# Notes on a small binder for DNA topoisomerase IV

## The starting pose

The target is DNA topoisomerase IV, though the chain used may be only one domain of it. Every pose and every outcome below is a model's prediction, not a measurement, so experiments might tell a different story.

Target sequence: MKKILIALFLLLSLNFYSQELTCEDFKIGTFLIKIDTEKEPYRITRYENYQVEFVKKNDNENIEFTNSVEWIDDCTYRLKYDEKKMSLNAFQKSINENNGVLVKMRKIKGKYLYFDSFIPVDGKIIKVSGKICKS

Starting binder, 66 residues: MAEILSFKKKPTLSEIVQLVDILKRLSKEPGGNPALFTAIYQMLKRQAERDPEYREYVERELKKIQ

Predicted starting complex, target first:
């Protein structure tokens, strides 16, 4: 009788503790990003429709990049450099002109989201992969 | 959609030359793009290790970029 309610409550408690992350959990917040081929991670803060990246320029200085963020679906978004907030180099301008960087969230394992990014260069697409965790 | 370079199959010489040219332009661009540079650099290094046909060309051109 009352034991069924206790068992049901315990099962509900287990679900709360075992709930897995989804792409939604990586949509807004502060994150560390590790590109597979780079030694150093970098930090971003992502909002609904833009993000700020903090990238090391040298040992003593970081630079900030602001990107517009367009969500295509729950796990896919497009980045463009914000020309109103930064001066773009030739590659950044070309990327914007060719529809920005497409980012696909591939899978989540534990606290890490693994992604592929697709960068347009000279009529080709270069894939750059990495992982994200909440910071 | 543009072609995605993955090198699951042997690249053409034209594709190798194009990737080297992209690296050279990236190395000269103020601000650069470190992640893109490294991705292309490592693709070229891996191909040079796998295919002697491209090795001398790739190694020579990558030394110029440093």
């Amino acid at each position: 009788m009352k034991k069924i309610l206790i068992a049901l409550f315990l099962l509900l408690s287990l679900n709360f503790y075992s709930q897995e992350l989804t792409c939604e959990d990586f949509k807004i917040g502060t994150f560390l990003i590790k590109i597979d081929t780079e030694k150093e991670p970098y930090r971003i803060t992502r909002y609904e429709n833009y993000q700020v990246e903090f990238v090391k320029k040298n040992d003593n200085e970081n630079i900030e990049f602001t990107n517009s963020v367009e969500w295509i679906d729950d796990c896919t978004y497009r980045l463009k450099y914000d020309e109103k907030k930064m001066s773009l180099n030739a590659f950044q301008k070309s990327i914007n002109e060719n529809n920005g960087v497409l980012v696909k969230m591939r899978k989540i394992k534990g606290k890490y989201l693994y992604f592929d990014s697709f960068i347009p260069v000279d009529g080709k697409i270069i894939k750059v992969s990495g992982k994200i965790c909440k910071s | 959609m543009a072609e995605i370079l993955s090198f699951k199959k042997k690249p053409t010489l034209s594709e190798i030359v194009q990737l080297v040219d992209i690296l050279k332009r990236l190395s000269k661009e103020p601000g650069g793009n470190p992640a893109l540079f490294t991705a292309i650099y490592q693709m070229l290094k891996r191909q040079a290790e796998r295919d002697p046909e491209y090795r001398e060309y790739v190694e020579r051109e990558l030394k110029k970029i440093q």

The binder meets the target in three places. Its N-terminal loop lies along the target's K124–I126 stretch: the binder's E3 and L5 make backbone-to-backbone hydrogen bonds with I125, E3 also forms a salt bridge with K124, and I4 rests on F118 and I125. Its first helix faces D122 and F91. There, Q18 hydrogen-bonds to the backbone of D122, R25 forms a salt bridge with D122, and L26 sits against F91. Past that helix, E29 contacts N89, A90 and F91, while P30 and G32 use their backbones to hydrogen-bond to N89. The second helix then covers a greasy patch, with L36 on I119, V121 and I126, and I40 on I126. At its edge, T38 and Q42 reach T37.

Each step makes one edit to the best design so far, called the parent.

## First helix and N-terminal loop

Step 1 is L19→W, on the first helix. For this edit, predicted binding to the target is lower. In the parent, L19 only grazes the target's I126. With W19 the model gives no pose it can stand behind, so the new contacts are unknown. Leucine's particular shape may matter here, but that is an inference. The parent stays.

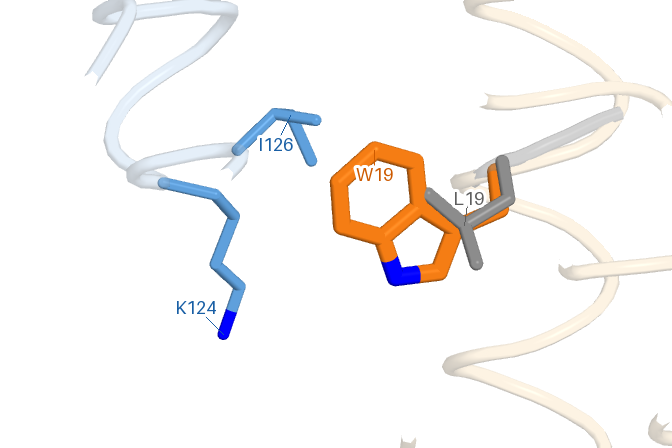
L19→W laid onto the earlier pose, with the old side chain gray, the new one orange, and the target's K124 and I126 blue. These views use one predicted model apiece and draw its polar contacts as dashes; some don't hold up in repeat predictions, and the text doesn't count them.

Step 2 is L5→V, in the N-terminal loop. On this binder, V5 is predicted to bind the target about as well as the parent does. Both side chains rest on the target's K124 and I126, and both residues keep the backbone hydrogen bonding with I125. Valine is smaller but still greasy, which probably suffices for this contact. The parent is unchanged.

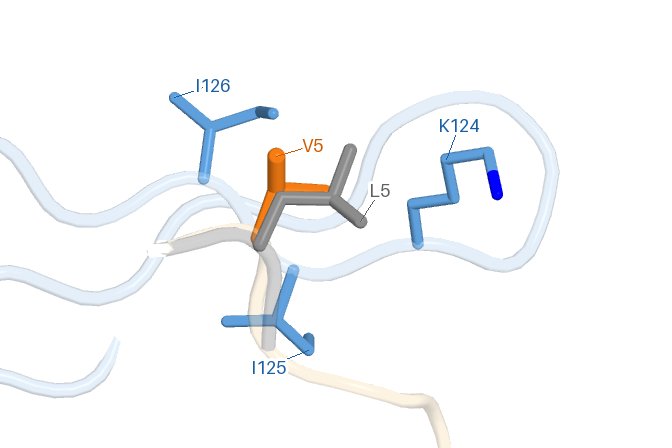
L5→V beside the target's K124, I125 and I126.

Step 3 is L19→I, back on the first helix. Predicted affinity shows a large decline from the parent. Again no trustworthy pose comes with the edit, so the fate of the light touch on I126 is unknown. Isoleucine is about leucine's size and just as greasy, so bulk alone cannot explain both results at this position. The sensitivity seems to be to side-chain shape. L19 stays.

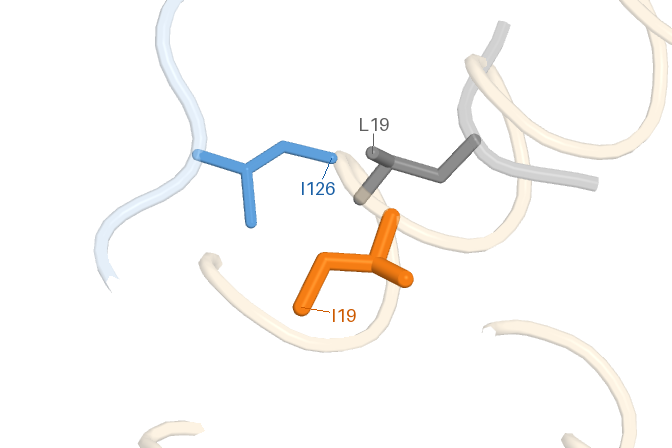
L19→I beside the target's I126.

## The face of the second helix

Step 4 is A35→P, near the start of the second helix. As long as this edit is included, the binder is predicted to outbind the parent. The parent's A35 packs against the target's I35. P35 touches I35, T37, E38 and V128, but only lightly. That is broader yet looser contact, and it does not explain the gain. P35 is carried forward.

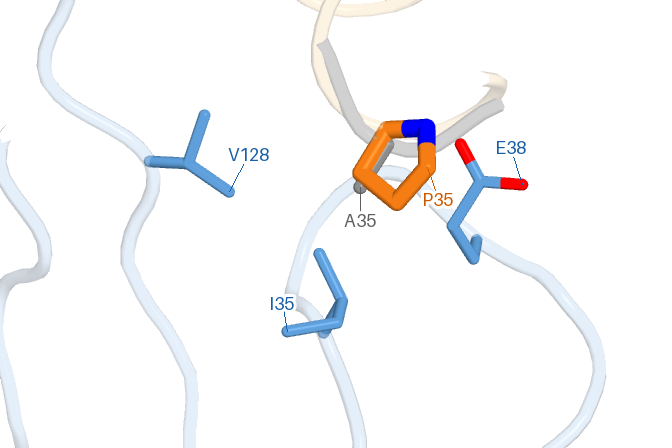
A35→P beside the target's I35, E38 and V128.

Step 5 is A39→T, one turn further along the same helix. With this edit, affinity for the target is predicted to increase. A39 merely brushes the target's T37, I126 and V128, whereas T39 settles firmly against I126 and V128. Threonine is a little larger than alanine, so it probably fills the space beside these greasy residues better. T39 joins P35 in the parent.

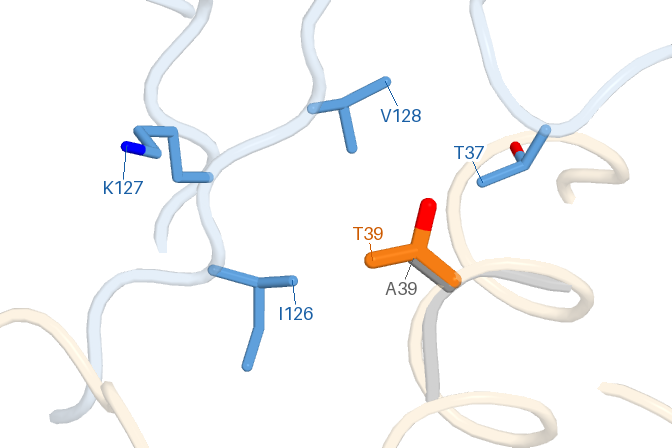
A39→T beside the target's T37, I126, K127 and V128.

## The N-terminal loop along the strand

Step 6 is S6→D. Set against the parent, the predicted binding outcome is a gain. S6 has no lasting contact with the target, while D6 lies against the target's K127. The negative aspartate probably suits the positive lysine, although no salt bridge is modelled. On the second helix, P35 now packs on the target's I35, and both T38 and T39 hydrogen-bond to T37. D6 is carried forward.

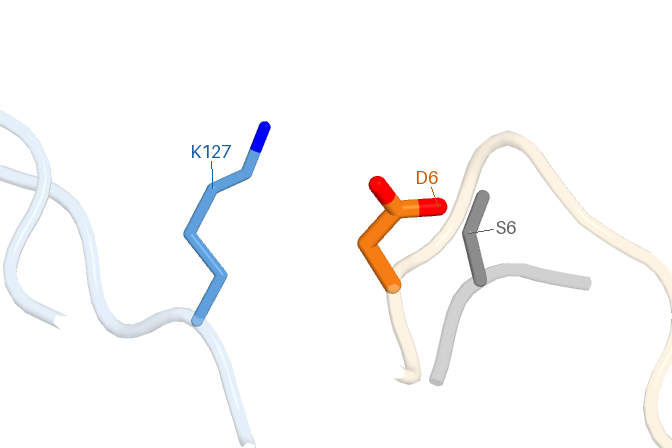
S6→D beside the target's K127.

Step 7 is L5→I. For this edit, predicted binding to the target is far lower. L5 rests on the target's K124 and I126. I5 loses that packing, though its backbone still hydrogen-bonds with I125 and now also with K127. Nearby, I4 leaves F118, E15 loses its salt bridge with K124, and Q18 loses its hydrogen bond to the backbone of D122. Lost packing fits the drop, but why isoleucine fails where valine held is not clear from the contacts. L5 stays.

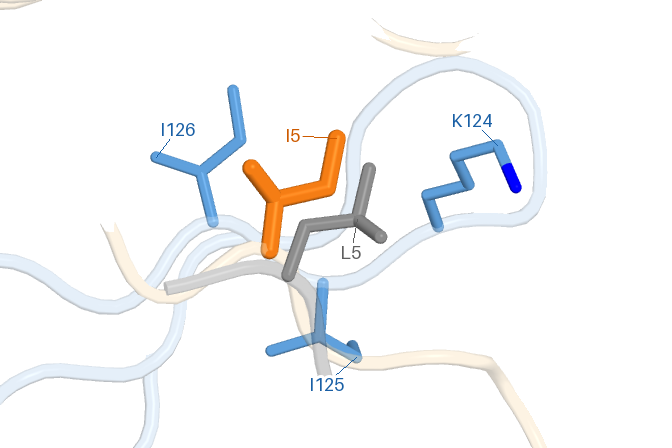
L5→I beside the target's K124, I125 and I126.

## The turn between the helices and its neighbors

Step 8 is E29→Q, in the loop after the first helix. On this binder, Q29 is predicted to bind the target far more loosely than the parent. E29 packs on the target's N89, A90 and F91 and hydrogen-bonds to the backbone of A90. Q29 keeps N89 and F91 but loses A90 altogether. The backbone of G32 also lets go of N89, while I22 gains contact with F91. Glutamine is nearly the same size but uncharged, so the negative charge may be what counts. E29 stays.

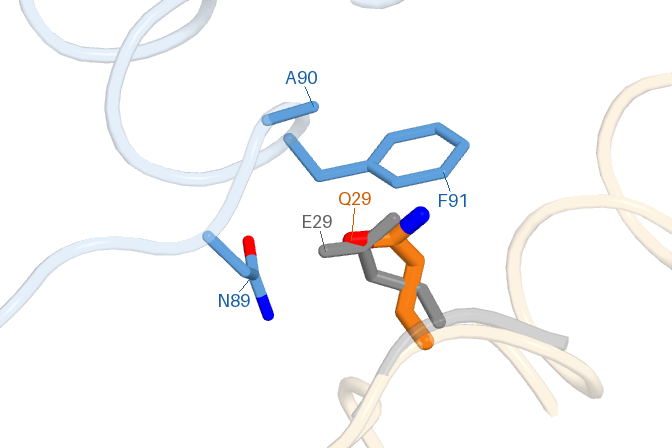
E29→Q beside the target's N89, A90 and F91.

Step 9 is T39→Y, on the second helix. Predicted affinity declines sharply from the parent. T39 hydrogen-bonds to the target's T37 and packs on V128. Y39 gathers more locally: it packs on I35, T37 and V128 and hydrogen-bonds to the backbone of K127. Meanwhile, in the N-terminal loop, A2 loses K124, I4 loses F118, and L5 trades its packing on I126 for backbone hydrogen bonding with K127. The large ring may crowd the loop out of place. T39 stays.

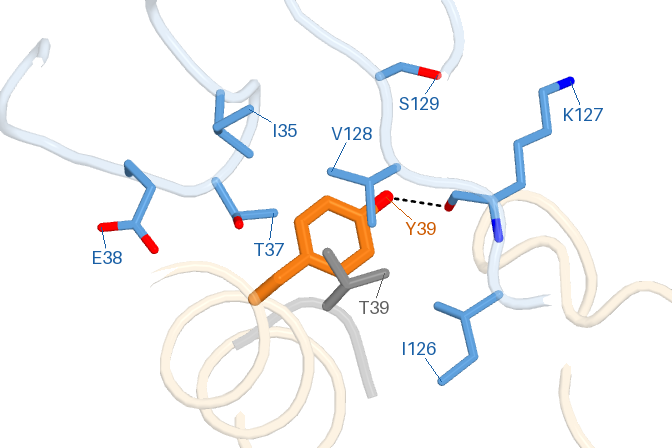
T39→Y beside the target's I35, T37, E38, I126, K127, V128 and S129.

Step 10 is L26→I, on the first helix. As long as this edit is included, the binder is predicted to fall far short of the parent. Both L26 and I26 pack on the target's F91, so the direct contact looks preserved. The losses lie elsewhere: A2 no longer packs on K124, E15 drops its salt bridge with K124, and Q18 drops its hydrogen bond to the backbone of D122. The change in side-chain shape may unsettle the helix's fit. L26 stays.

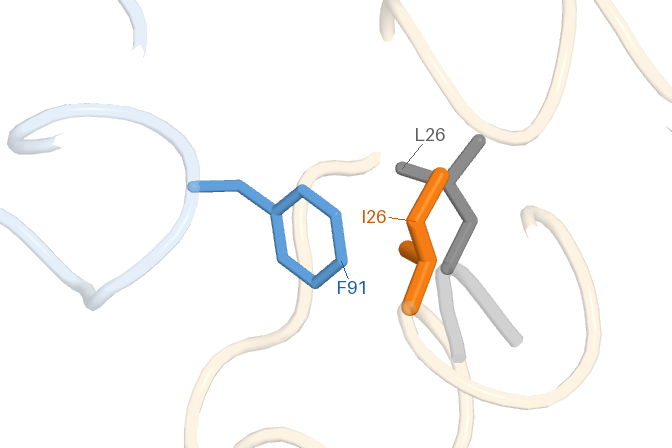
L26→I beside the target's F91.

## From the N-terminus to the second helix

Step 11 is A2→P, at the start of the loop. With this edit, affinity for the target is predicted to stay about where it was. A2 packs on the target's K124 and I125, while P2 keeps only I125. Losing the K124 contact seems to cost little here. The parent keeps A2.

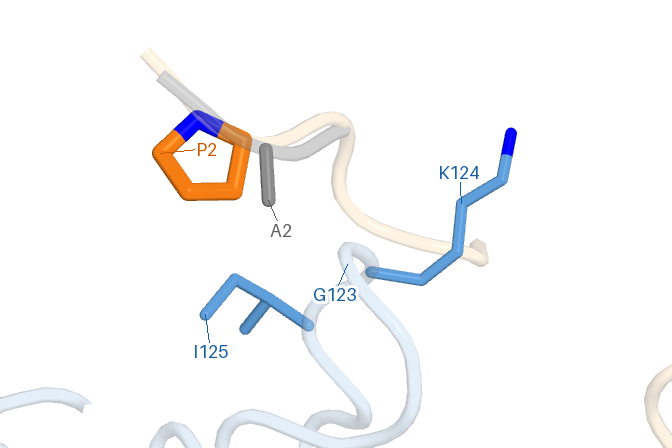
A2→P beside the target's G123, K124 and I125.

Step 12 is P34→D, at the start of the second helix. Set against the parent, the predicted binding outcome is a heavy loss. P34 barely meets the target's E38. D34 hydrogen-bonds to Y81 and Q92 and packs on Y81, F91 and Q92, but the whole pose shifts. L5 gains backbone hydrogen bonding with K127, Q18 now hydrogen-bonds to K124, and L19 packs on I126. In exchange, A2 loses K124, E15 loses its salt bridge with K124, and Q18 loses the backbone of D122. The polar, charged aspartate may favor a different seating. P34 stays.

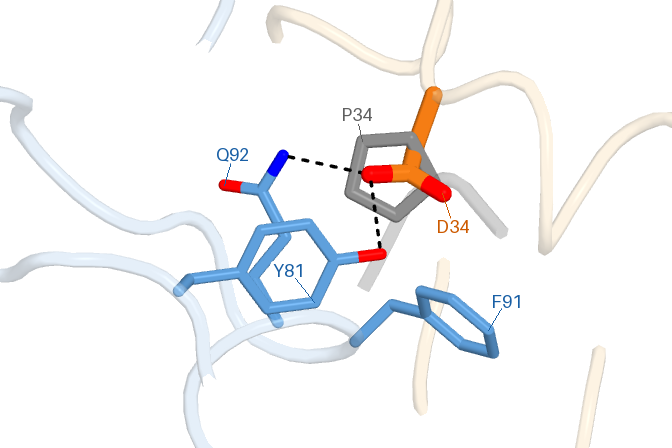
P34→D with the old binder laid onto the new pose, beside the target's Y81, F91 and Q92.

Step 13 is L5→M, in the N-terminal loop. For this edit, predicted binding to the target is essentially steady. M5 still packs on the target's K124 and I126 and keeps its backbone hydrogen bonding with I125. The only recorded loss is Q18's packing on K124. Methionine is greasy and close to leucine in size, which probably explains the easy swap. The parent keeps L5.

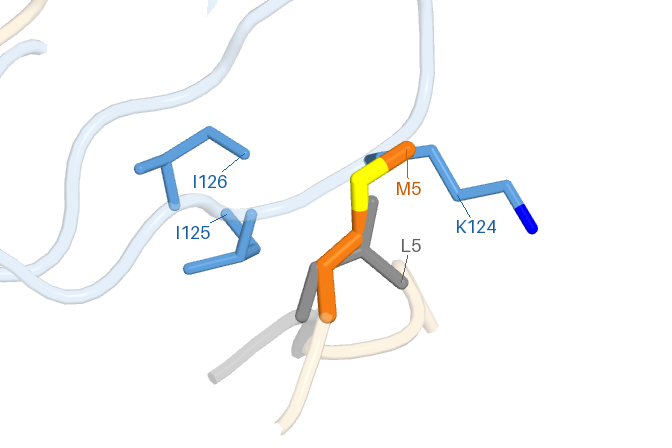
L5→M beside the target's K124, I125 and I126.

## The edge and core of the second helix

Step 14 is Q42→N. On this binder, N42 is predicted to bind the target far more loosely than the parent. Q42 packs on the target's T37, but N42 only skims it. P35 also loses its packing on I35, and T38 its hydrogen bond to T37. Asparagine is shorter than glutamine, so it probably cannot reach as well. Q42 stays.

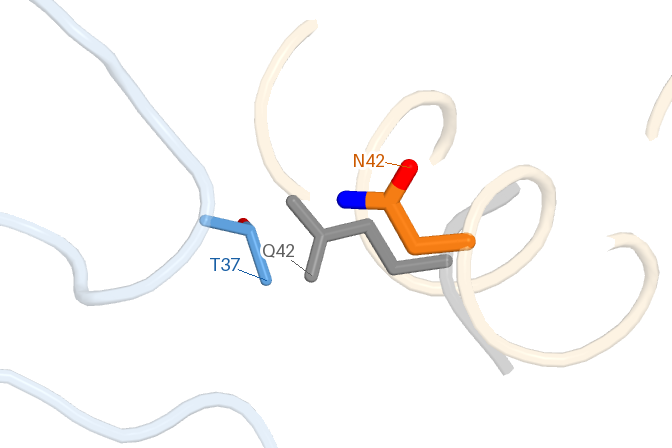
Q42→N beside the target's T37.

Step 15 is T39→R. Predicted affinity again declines sharply from the parent. T39's hydrogen bond to the target's T37 and its packing on V128 give way to salt bridges with E38 and E53 and a hydrogen bond to Y42. L5 gains backbone hydrogen bonding with K127, and L19 packs on I126. However, A2 loses K124, E3 loses its salt bridge with K124, I4 loses F118, and K8 ends up near the target's like-charged R106. Like tyrosine, arginine is probably too large for this spot, despite its new partners. T39 stays.

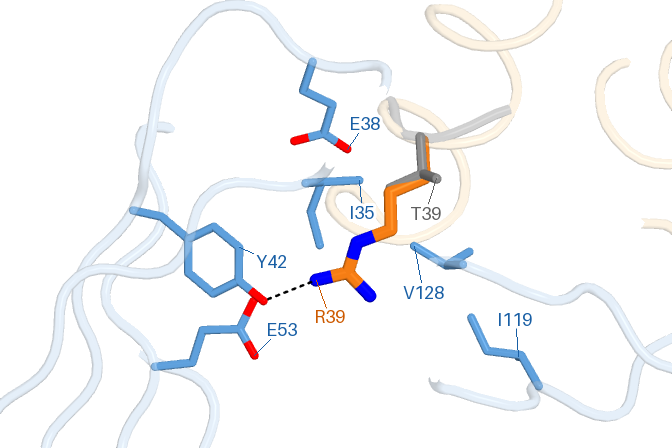
T39→R with the old binder laid onto the new pose, beside the target's I35, E38, Y42, E53, I119 and V128.

Step 16 is I40→L. As long as this edit is included, the binder is predicted to trail the parent by a wide margin. I40 and L40 both pack on the target's I126, so the contacts do not explain the drop. The two side chains match in size and greasiness, which leaves shape as a possible cause. I40 stays.

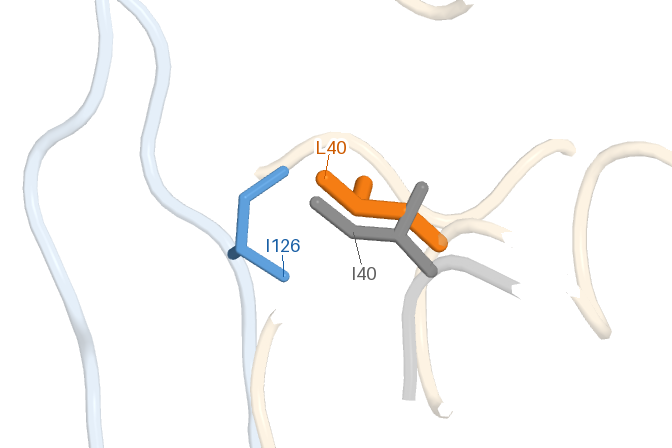
I40→L beside the target's I126.

The best design is therefore the parent from step 6, carrying A35→P, A39→T and S6→D. It is predicted to bind far better than the starting design.

Final binder: MAEILDFKKKPTLSEIVQLVDILKRLSKEPGGNPPLFTTIYQMLKRQAERDPEYREYVERELKKIQ

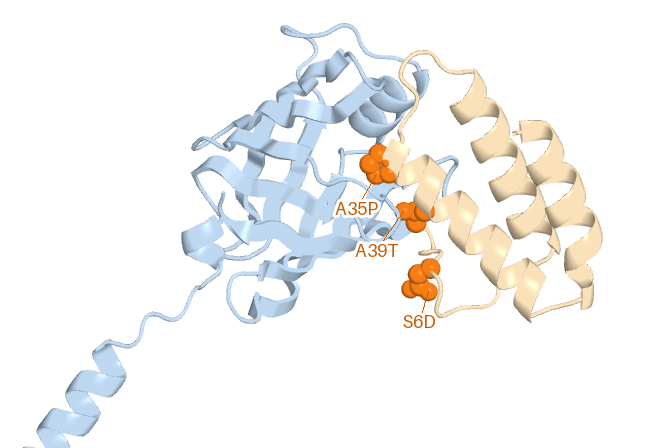
The whole final complex, with the target pale blue, the binder pale orange, and the side chains that differ from the start shown as orange spheres.

## What this target wants from a binder

The predictions favor a loop laid along K124–K127 of the target. Position 5 needs a greasy side chain: leucine, valine and methionine perform alike, but isoleucine does not. Position 6 favors aspartate over serine, beside K127. Position 2 accepts alanine or proline.

On the first helix, leucine is favored at positions 19 and 26, and even isoleucine is costly at both. In the following loop, glutamate at position 29 is strongly preferred to glutamine, next to A90.

On the second helix, the predictions favor proline at 34 and 35, isoleucine at 40 against I126, and glutamine at 42, long enough to pack on T37. Position 39 wants something modest: threonine improves on alanine, while tyrosine and arginine do badly. E3, R25 and L36 also make prominent contacts, but no edit tests them.

The main thing to avoid is judging an edit by its new local contacts alone. Y39, D34 and R39 all find new partners, yet each loses anchors elsewhere and is predicted to bind far worse. Similar side chains are not always interchangeable either, as the leucine and isoleucine swaps show.